# Substitutions in a minibinder against PTS sugar transporter subunit IIA

Target, PTS sugar transporter subunit IIA from Anaerococcus: MLSDILFLERMSKVDKVNDWETAIEIATKPLIDDESVKSEYVNDMISSINKYGPYIVIDDYIAIPHAISEENVNKQSMSLLSIKEPVDLLGNPVKLFIVLAPEDRDSHMQSLAELSELLMDEEKKDIFINGSLEEINELIKKGA

Starting minibinder, 63 residues: DRRRRRRRLLRRIIRFLARMVREDGGSDTERYAELARRLARRAFGDNAEEFLEEFEEALRRIR

Folding the sequences together gives this model.
């Protein structure tokens, strides 16, 4: 269930960040604080984006940063940072950073399926991008 | 229009999924393909086949 790994305590909202690297760091902090990932996971994600380009931008305003890292992911988790002012990610404006931390090859498929189905709905997508953290959380708990 | 935006989103999700398959060493290809099929059918019904072909092509090109 998406709500088991992405919930309100793992969500943050800020008005502005200086760059996308800082956004990923801020988005990941709740997972570092609860020991779901090591702090080095931030660098794993940044390195992946620099190596492969902005493939993790899946729509206007939405990015899903991730990396394959057995050493730096302790358990399957997700976090979310909502930003009022768009941040440039290699030529793509982003307001929503959803960090994905897969523990193993199978652990993230159900949650990714649920997230993808929510984002395919235009009204629900708008809630993810522009809504309050409480609205986003309620949407995740209700499901697709 | 909304149909055009939905097609663009699905294509980006499909490419994202194909990349995850490659990063994962290919062991979950069928599970990612089933997710891609489910999303395409939900979005486009009987017209989903071109997106499924795009997913398979993306897998071949990424390695």

The site combined a loop region carrying target Tyr55, Ile58, Ile64 and His66 with a helical face carrying Met109, Leu112, Ala113 and Met120. The target's acidic Asp59, Asp60, Asp106, Glu117 and Glu122 bordered this largely nonpolar surface. The binder's first helix reached both the loop region and the helical face, while its second lay along the helical face.

All structures and binding effects described here were computed, and none was measured. Each variant was made from the best design so far, called the incumbent, and compared with it.

## Arg2→Glu

Binder Arg2, at the start of the first helix, only grazed target Glu122. Checked in silico, Arg2→Glu looked like a wash and was not kept. The glutamate rested against Glu122 despite their like charges, perhaps tolerated because a helix end is mobile and open to water.

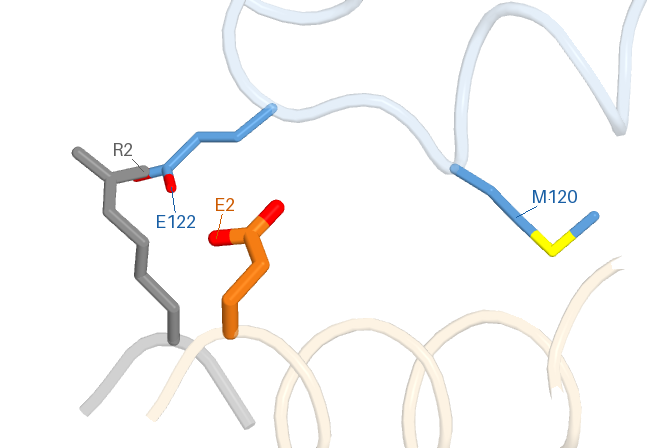
Arg2→Glu near target Met120 and Glu122, with the old side chain in gray, the new one in orange and target residues in blue. Here and below, any dashes link polar atoms that lie close in one sampled model; some don't hold up in repeat predictions, and the text doesn't count them.

## Arg2→Lys + Arg42→Glu

This variant changed binder Arg2 along with Arg42, which formed a salt bridge from the second helix to target Glu117. Its predicted binding paralleled that of the incumbent, which stayed. Lys2 made no lasting contact, and Glu42 lay against the like-charged Glu117. A new salt bridge from binder Asp28 to target Arg105 may have offset the lost one.

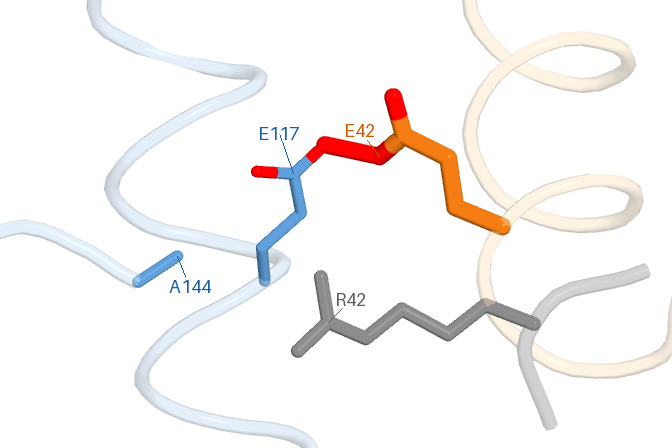
Arg42→Glu with target Glu117 and Ala144.

## Arg38→Gln

Binder Arg38, one turn from Arg42, also paired with target Glu117. Arg38→Gln was predicted to preserve affinity and was not adopted. Glutamine found no steady partner, suggesting that this salt bridge contributed little, as is common for exposed ion pairs.

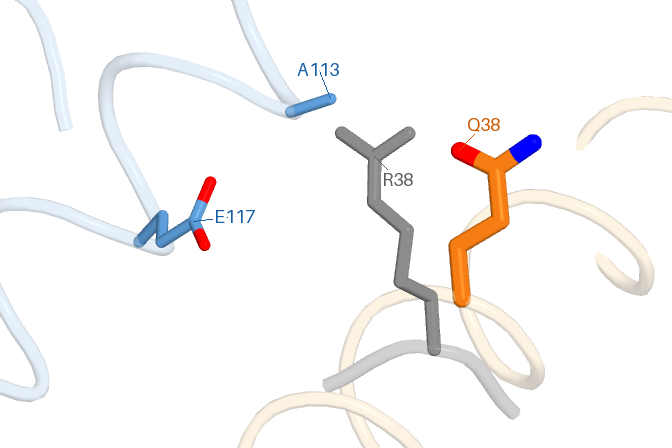
Arg38→Gln with target Ala113 and Glu117.

## Asp24→Ser + Ser27→Arg

Near the turn between the helices, binder Asp24 held target Arg105 through a salt bridge and a backbone hydrogen bond, and binder Ser27 hydrogen-bonded to the same arginine. The paired substitutions were judged likely to benefit binding, and the variant became the incumbent.

Ser24 had no steady partner, Arg27 only brushed Arg105, and binder Asp28 no longer rested on it. These losses did not explain the gain, and neither substitution was tested alone.

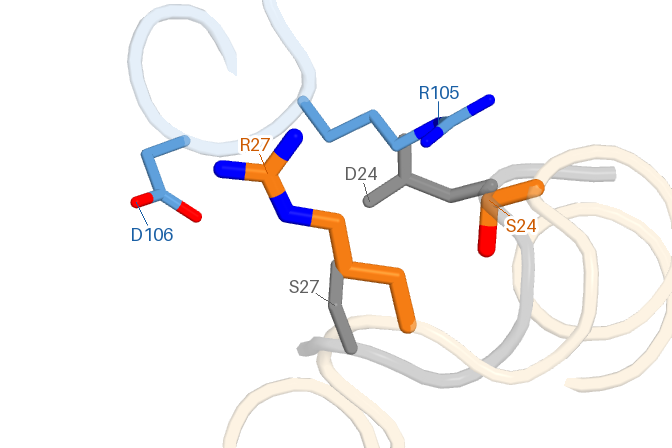
Asp24→Ser + Ser27→Arg with target Arg105 and Asp106.

## Met20→His

Binder Met20, in the first helix, nestled among target His66, Leu100 and His108. In silico, Met20→His looked like a severe downgrade and was discarded. The variant could not be placed reliably on the target, so its contacts were unknown. A rigid, polar ring probably fitted poorly where a flexible, nonpolar chain had been.

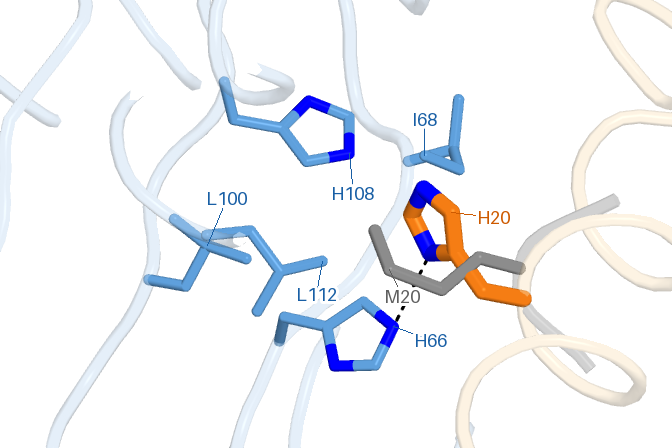
Met20→His with target His66, Ile68, Leu100, His108 and Leu112.

## Arg63→Glu

Arg63, the binder's last residue, had no stable contact with the target. The Arg63→Glu variant matched the incumbent in modelled binding and was not retained. Glu63 was equally unengaged, which probably explained why reversing the charge mattered so little.

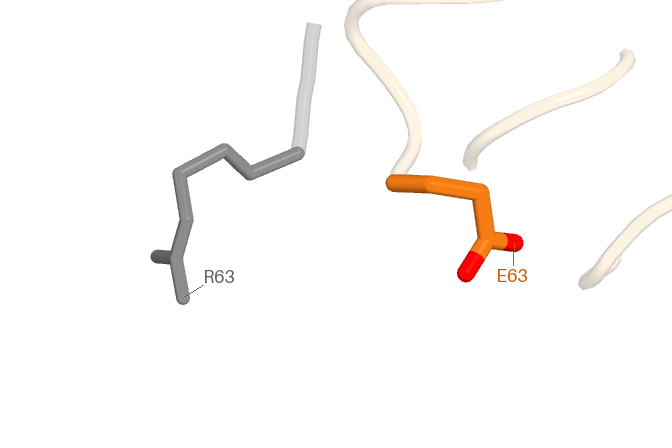
Arg63→Glu, with the old binder laid onto the new pose and no target residue near enough to draw.

## Ile13→Leu + Phe16→Met

In the middle of the first helix, binder Ile13 touched target Met120, while binder Phe16 covered target Ile56, Ile58, Ile64 and His66. The variant was predicted to enhance affinity, and both substitutions were carried forward.

Leu13 now met target Ile58, and Met16 lay against target Ile64, His66 and Leu112. Binder Leu9 gained contact with target Ile58 and Leu119, although binder Glu23 lost its hydrogen bonds to target Tyr55 and His66. The reshaped nonpolar face may have let the helix settle better, but the credit could not be divided between the substitutions.

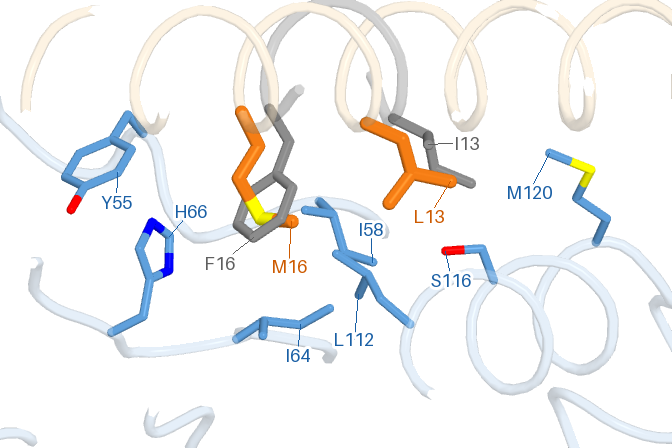
Ile13→Leu + Phe16→Met with target Tyr55, Ile58, Ile64, His66, Leu112, Ser116 and Met120.

## Arg38→His

In the new incumbent, binder Arg38 hydrogen-bonded to target Gln110, touched Ala113 and formed a salt bridge with Glu117. Arg38→His was predicted to be neutral for binding, so the incumbent stood. Histidine made only a hydrogen bond to Glu117, again suggesting that arginine's reach and charge were dispensable.

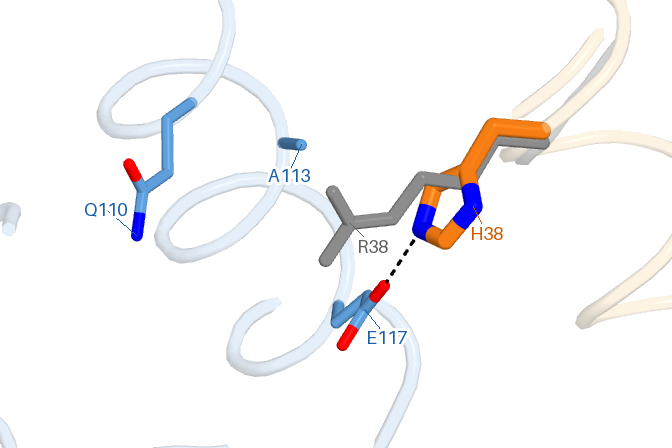
Arg38→His with target Gln110, Ala113 and Glu117.

## Arg38→Tyr

The same binder arginine was next exchanged for a large aromatic residue. Computationally, Arg38→Tyr looked like an even trade and was left behind. Tyrosine lay across target Ala113 and Glu117 and hydrogen-bonded to the latter. With glutamine, histidine and tyrosine all tolerated, this position appeared to demand no particular shape.

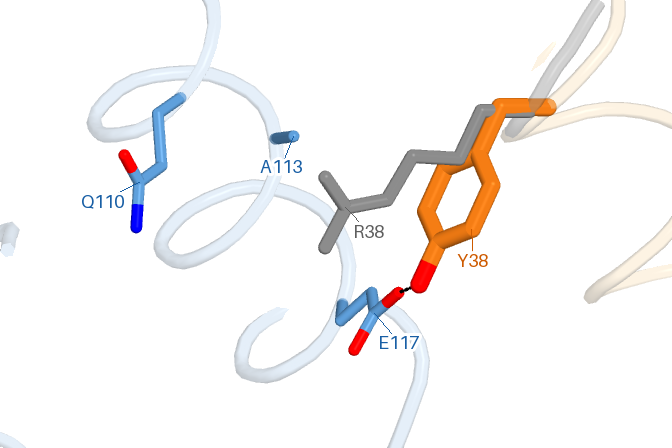
Arg38→Tyr with target Gln110, Ala113 and Glu117.

## Arg12→Met

Binder Arg12, in the first helix, leaned on target Ile58. The Arg12→Met variant underperformed the incumbent in predicted binding and was dropped. Methionine still touched Ile58, so the contacts did not explain the loss. Arginine's positive charge may have complemented the acidic target loop around Asp59 even without a salt bridge.

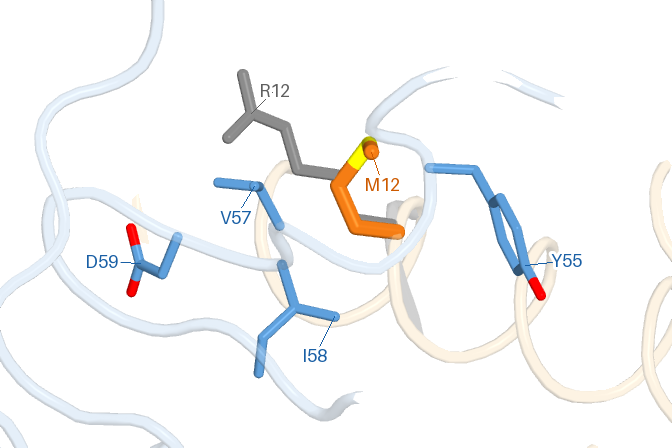
Arg12→Met with target Tyr55, Val57, Ile58 and Asp59.

## Arg8→His + Leu35→Asn

Binder Arg8 formed salt bridges from the first helix to target Asp59 and Asp60, and binder Leu35 seated the second helix on target Met109, Leu112 and Ala113. The variant was predicted to lower affinity sharply and was rejected.

No dependable binding pose emerged. Histidine, shorter and mostly uncharged, would probably weaken the ion pairing, while asparagine would put a polar amide on a nonpolar patch. Either or both could have been responsible.

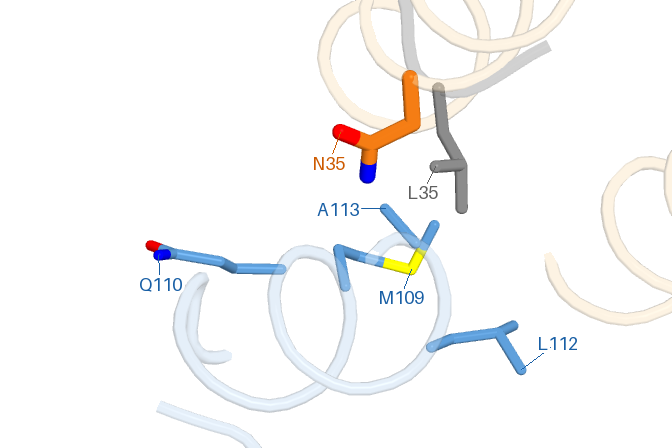
Leu35→Asn with target Met109, Gln110, Leu112 and Ala113.

## Arg5→Gln + Arg6→Leu + Leu13→Val

Along the binder's first helix, Arg5 formed a salt bridge with target Glu122, Arg6 skimmed target Met120, and Leu13 touched target Ile58. Together, the substitutions were predicted to be highly detrimental to binding, and none was kept.

The modelled placement was too uncertain to interpret. Removing positive charges beside an acidic surface could have hurt, as could valine's shorter reach and weaker preference for helices, but these effects were not separated.

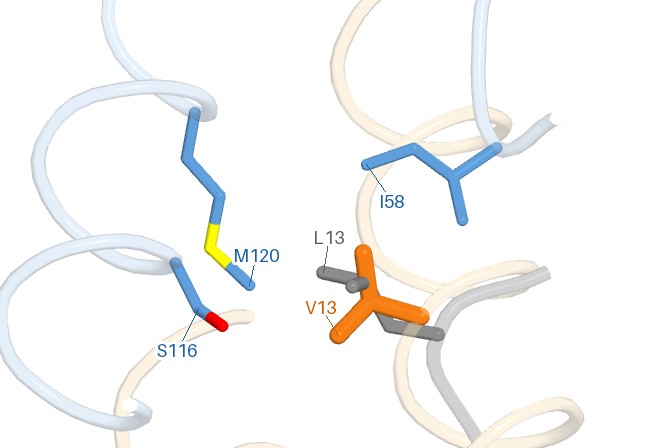
Leu13→Val with target Ile58, Ser116 and Met120, the variant laid onto the earlier design's pose.

## Arg12→Tyr

Binder Arg12, still resting on target Ile58, was now replaced by an aromatic residue. Checked in silico, Arg12→Tyr looked like a major downgrade, and arginine stayed. There was no trustworthy pose to inspect. Tyrosine, like methionine, removed the charge, and its bulky ring may have added a steric penalty.

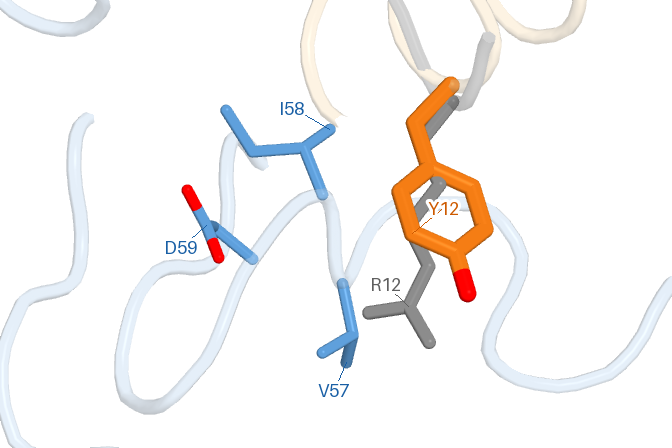
Arg12→Tyr with target Val57, Ile58 and Asp59.

## Leu9→Tyr

Binder Leu9, in the first helix, sat between target Ile58 and Asp59 on one side and Leu119 and Met120 on the other. The Leu9→Tyr variant outperformed the incumbent in predicted binding and replaced it.

Tyrosine kept those neighbors and also reached target Ser116, hydrogen-bonding to its backbone. Elsewhere, binder Ala43 gained contact with target Met120, while binder Leu13 left target Ile58. The likely advantage was a ring that filled the nonpolar space while delivering a hydroxyl to a fixed backbone partner.

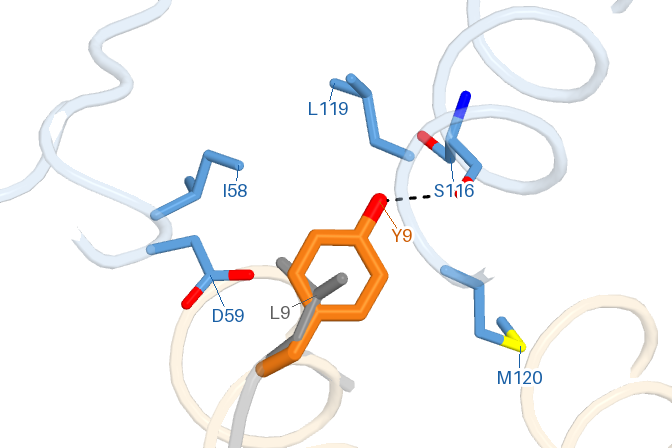
Leu9→Tyr with target Ile58, Asp59, Ser116, Leu119 and Met120.

## Arg5→Lys + Val21→Ala + Arg38→His

Binder Arg5 formed salt bridges with target Asp60 and Glu122 but also lay near the target's positive Lys125. Binder Val21, in the first helix, had no regular target contact, and binder Arg38 still met target Gln110, Ala113 and Glu117. The variant was computed to be affinity-enhancing, and all three substitutions were carried forward.

Lys5 only grazed Glu122, Ala21 stayed off the target, and His38 hydrogen-bonded to Glu117. Relief of repulsion from Lys125 may have helped, but salt bridges were lost too, leaving the gain without a clear explanation. Arg38→His alone had earlier appeared neutral, which pointed tentatively to the other substitutions or to the combination.

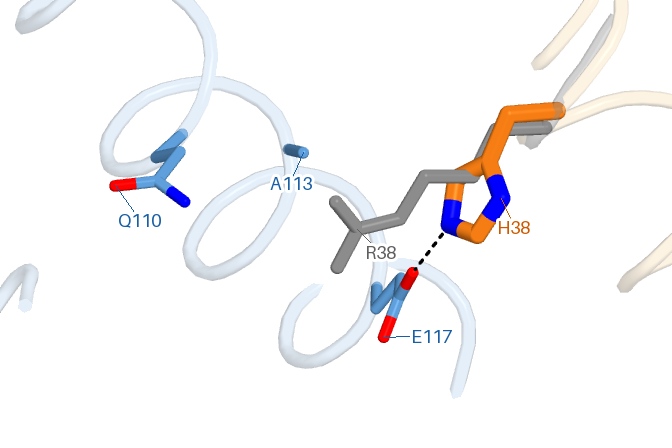
Arg38→His with target Gln110, Ala113 and Glu117.

## Ser24→Thr

Binder Ser24, at the end of the first helix, by now lightly touched target Ile68. Ser24→Thr was predicted to benefit binding, and the variant became the incumbent. Threonine settled against Ile68, probably because its extra methyl group offered a nonpolar surface that serine lacked.

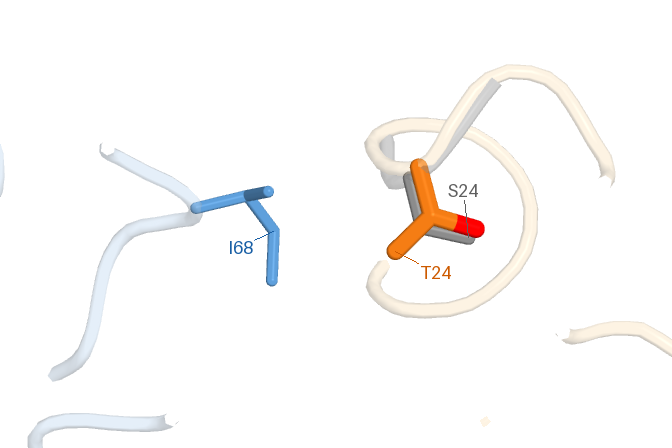
Ser24→Thr with target Ile68.

## The resulting design

The best design overall was this last incumbent: DRRRKRRRYLRRLIRMLARMARETGGRDTERYAELARHLARRAFGDNAEEFLEEFEEALRRIR

Relative to the start, it carried Arg5→Lys + Leu9→Tyr + Ile13→Leu + Phe16→Met + Val21→Ala + Asp24→Thr + Ser27→Arg + Arg38→His. Its predicted binding was far better than the starting design's, and its interface was modelled with confidence.

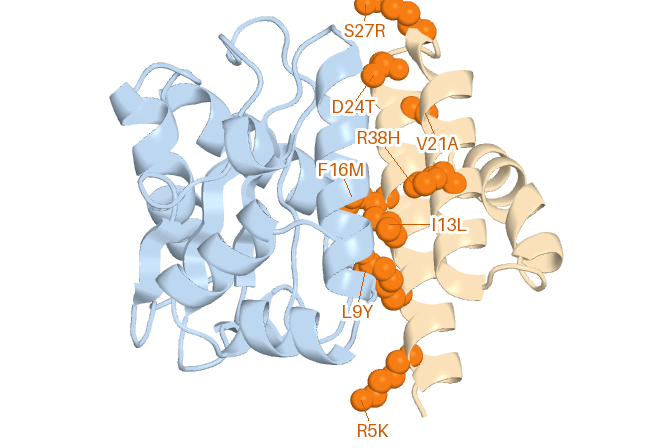
The whole final complex, with the target in pale blue, the binder in pale orange and side chains that differ from the start as orange spheres.

## What this target wanted from a binder

The predictions favored a largely nonpolar stripe along the binder's first helix. It ran from Tyr9, which spanned target Ile58 and Met120 and bonded to the Ser116 backbone, through flexible Met16 and Met20 around target His66, to Thr24 against target Ile68. Tyr9 and Thr24 each helped as single substitutions, whereas Met16 was favored in company with Leu13. On the second helix, the best design kept binder Tyr32, Leu35 and Leu39 against the target helix from His108 to Met120.

The predictions also favored keeping arginine near the target's Asp59 and Asp60 loop, with direct evidence for binder Arg12 and only joint evidence for Arg8. Binder positions 2, 38, 42 and 63 tolerated loss or reversal of charge, so a visible salt bridge was a poor guide to importance.

The substitutions to avoid, by these predictions, were histidine at binder position 20 and uncharged methionine or tyrosine at position 12. A polar residue at 35, valine at 13 and loss of positive charge at 5, 6 or 8 also warranted caution, although each was disfavored only in combination.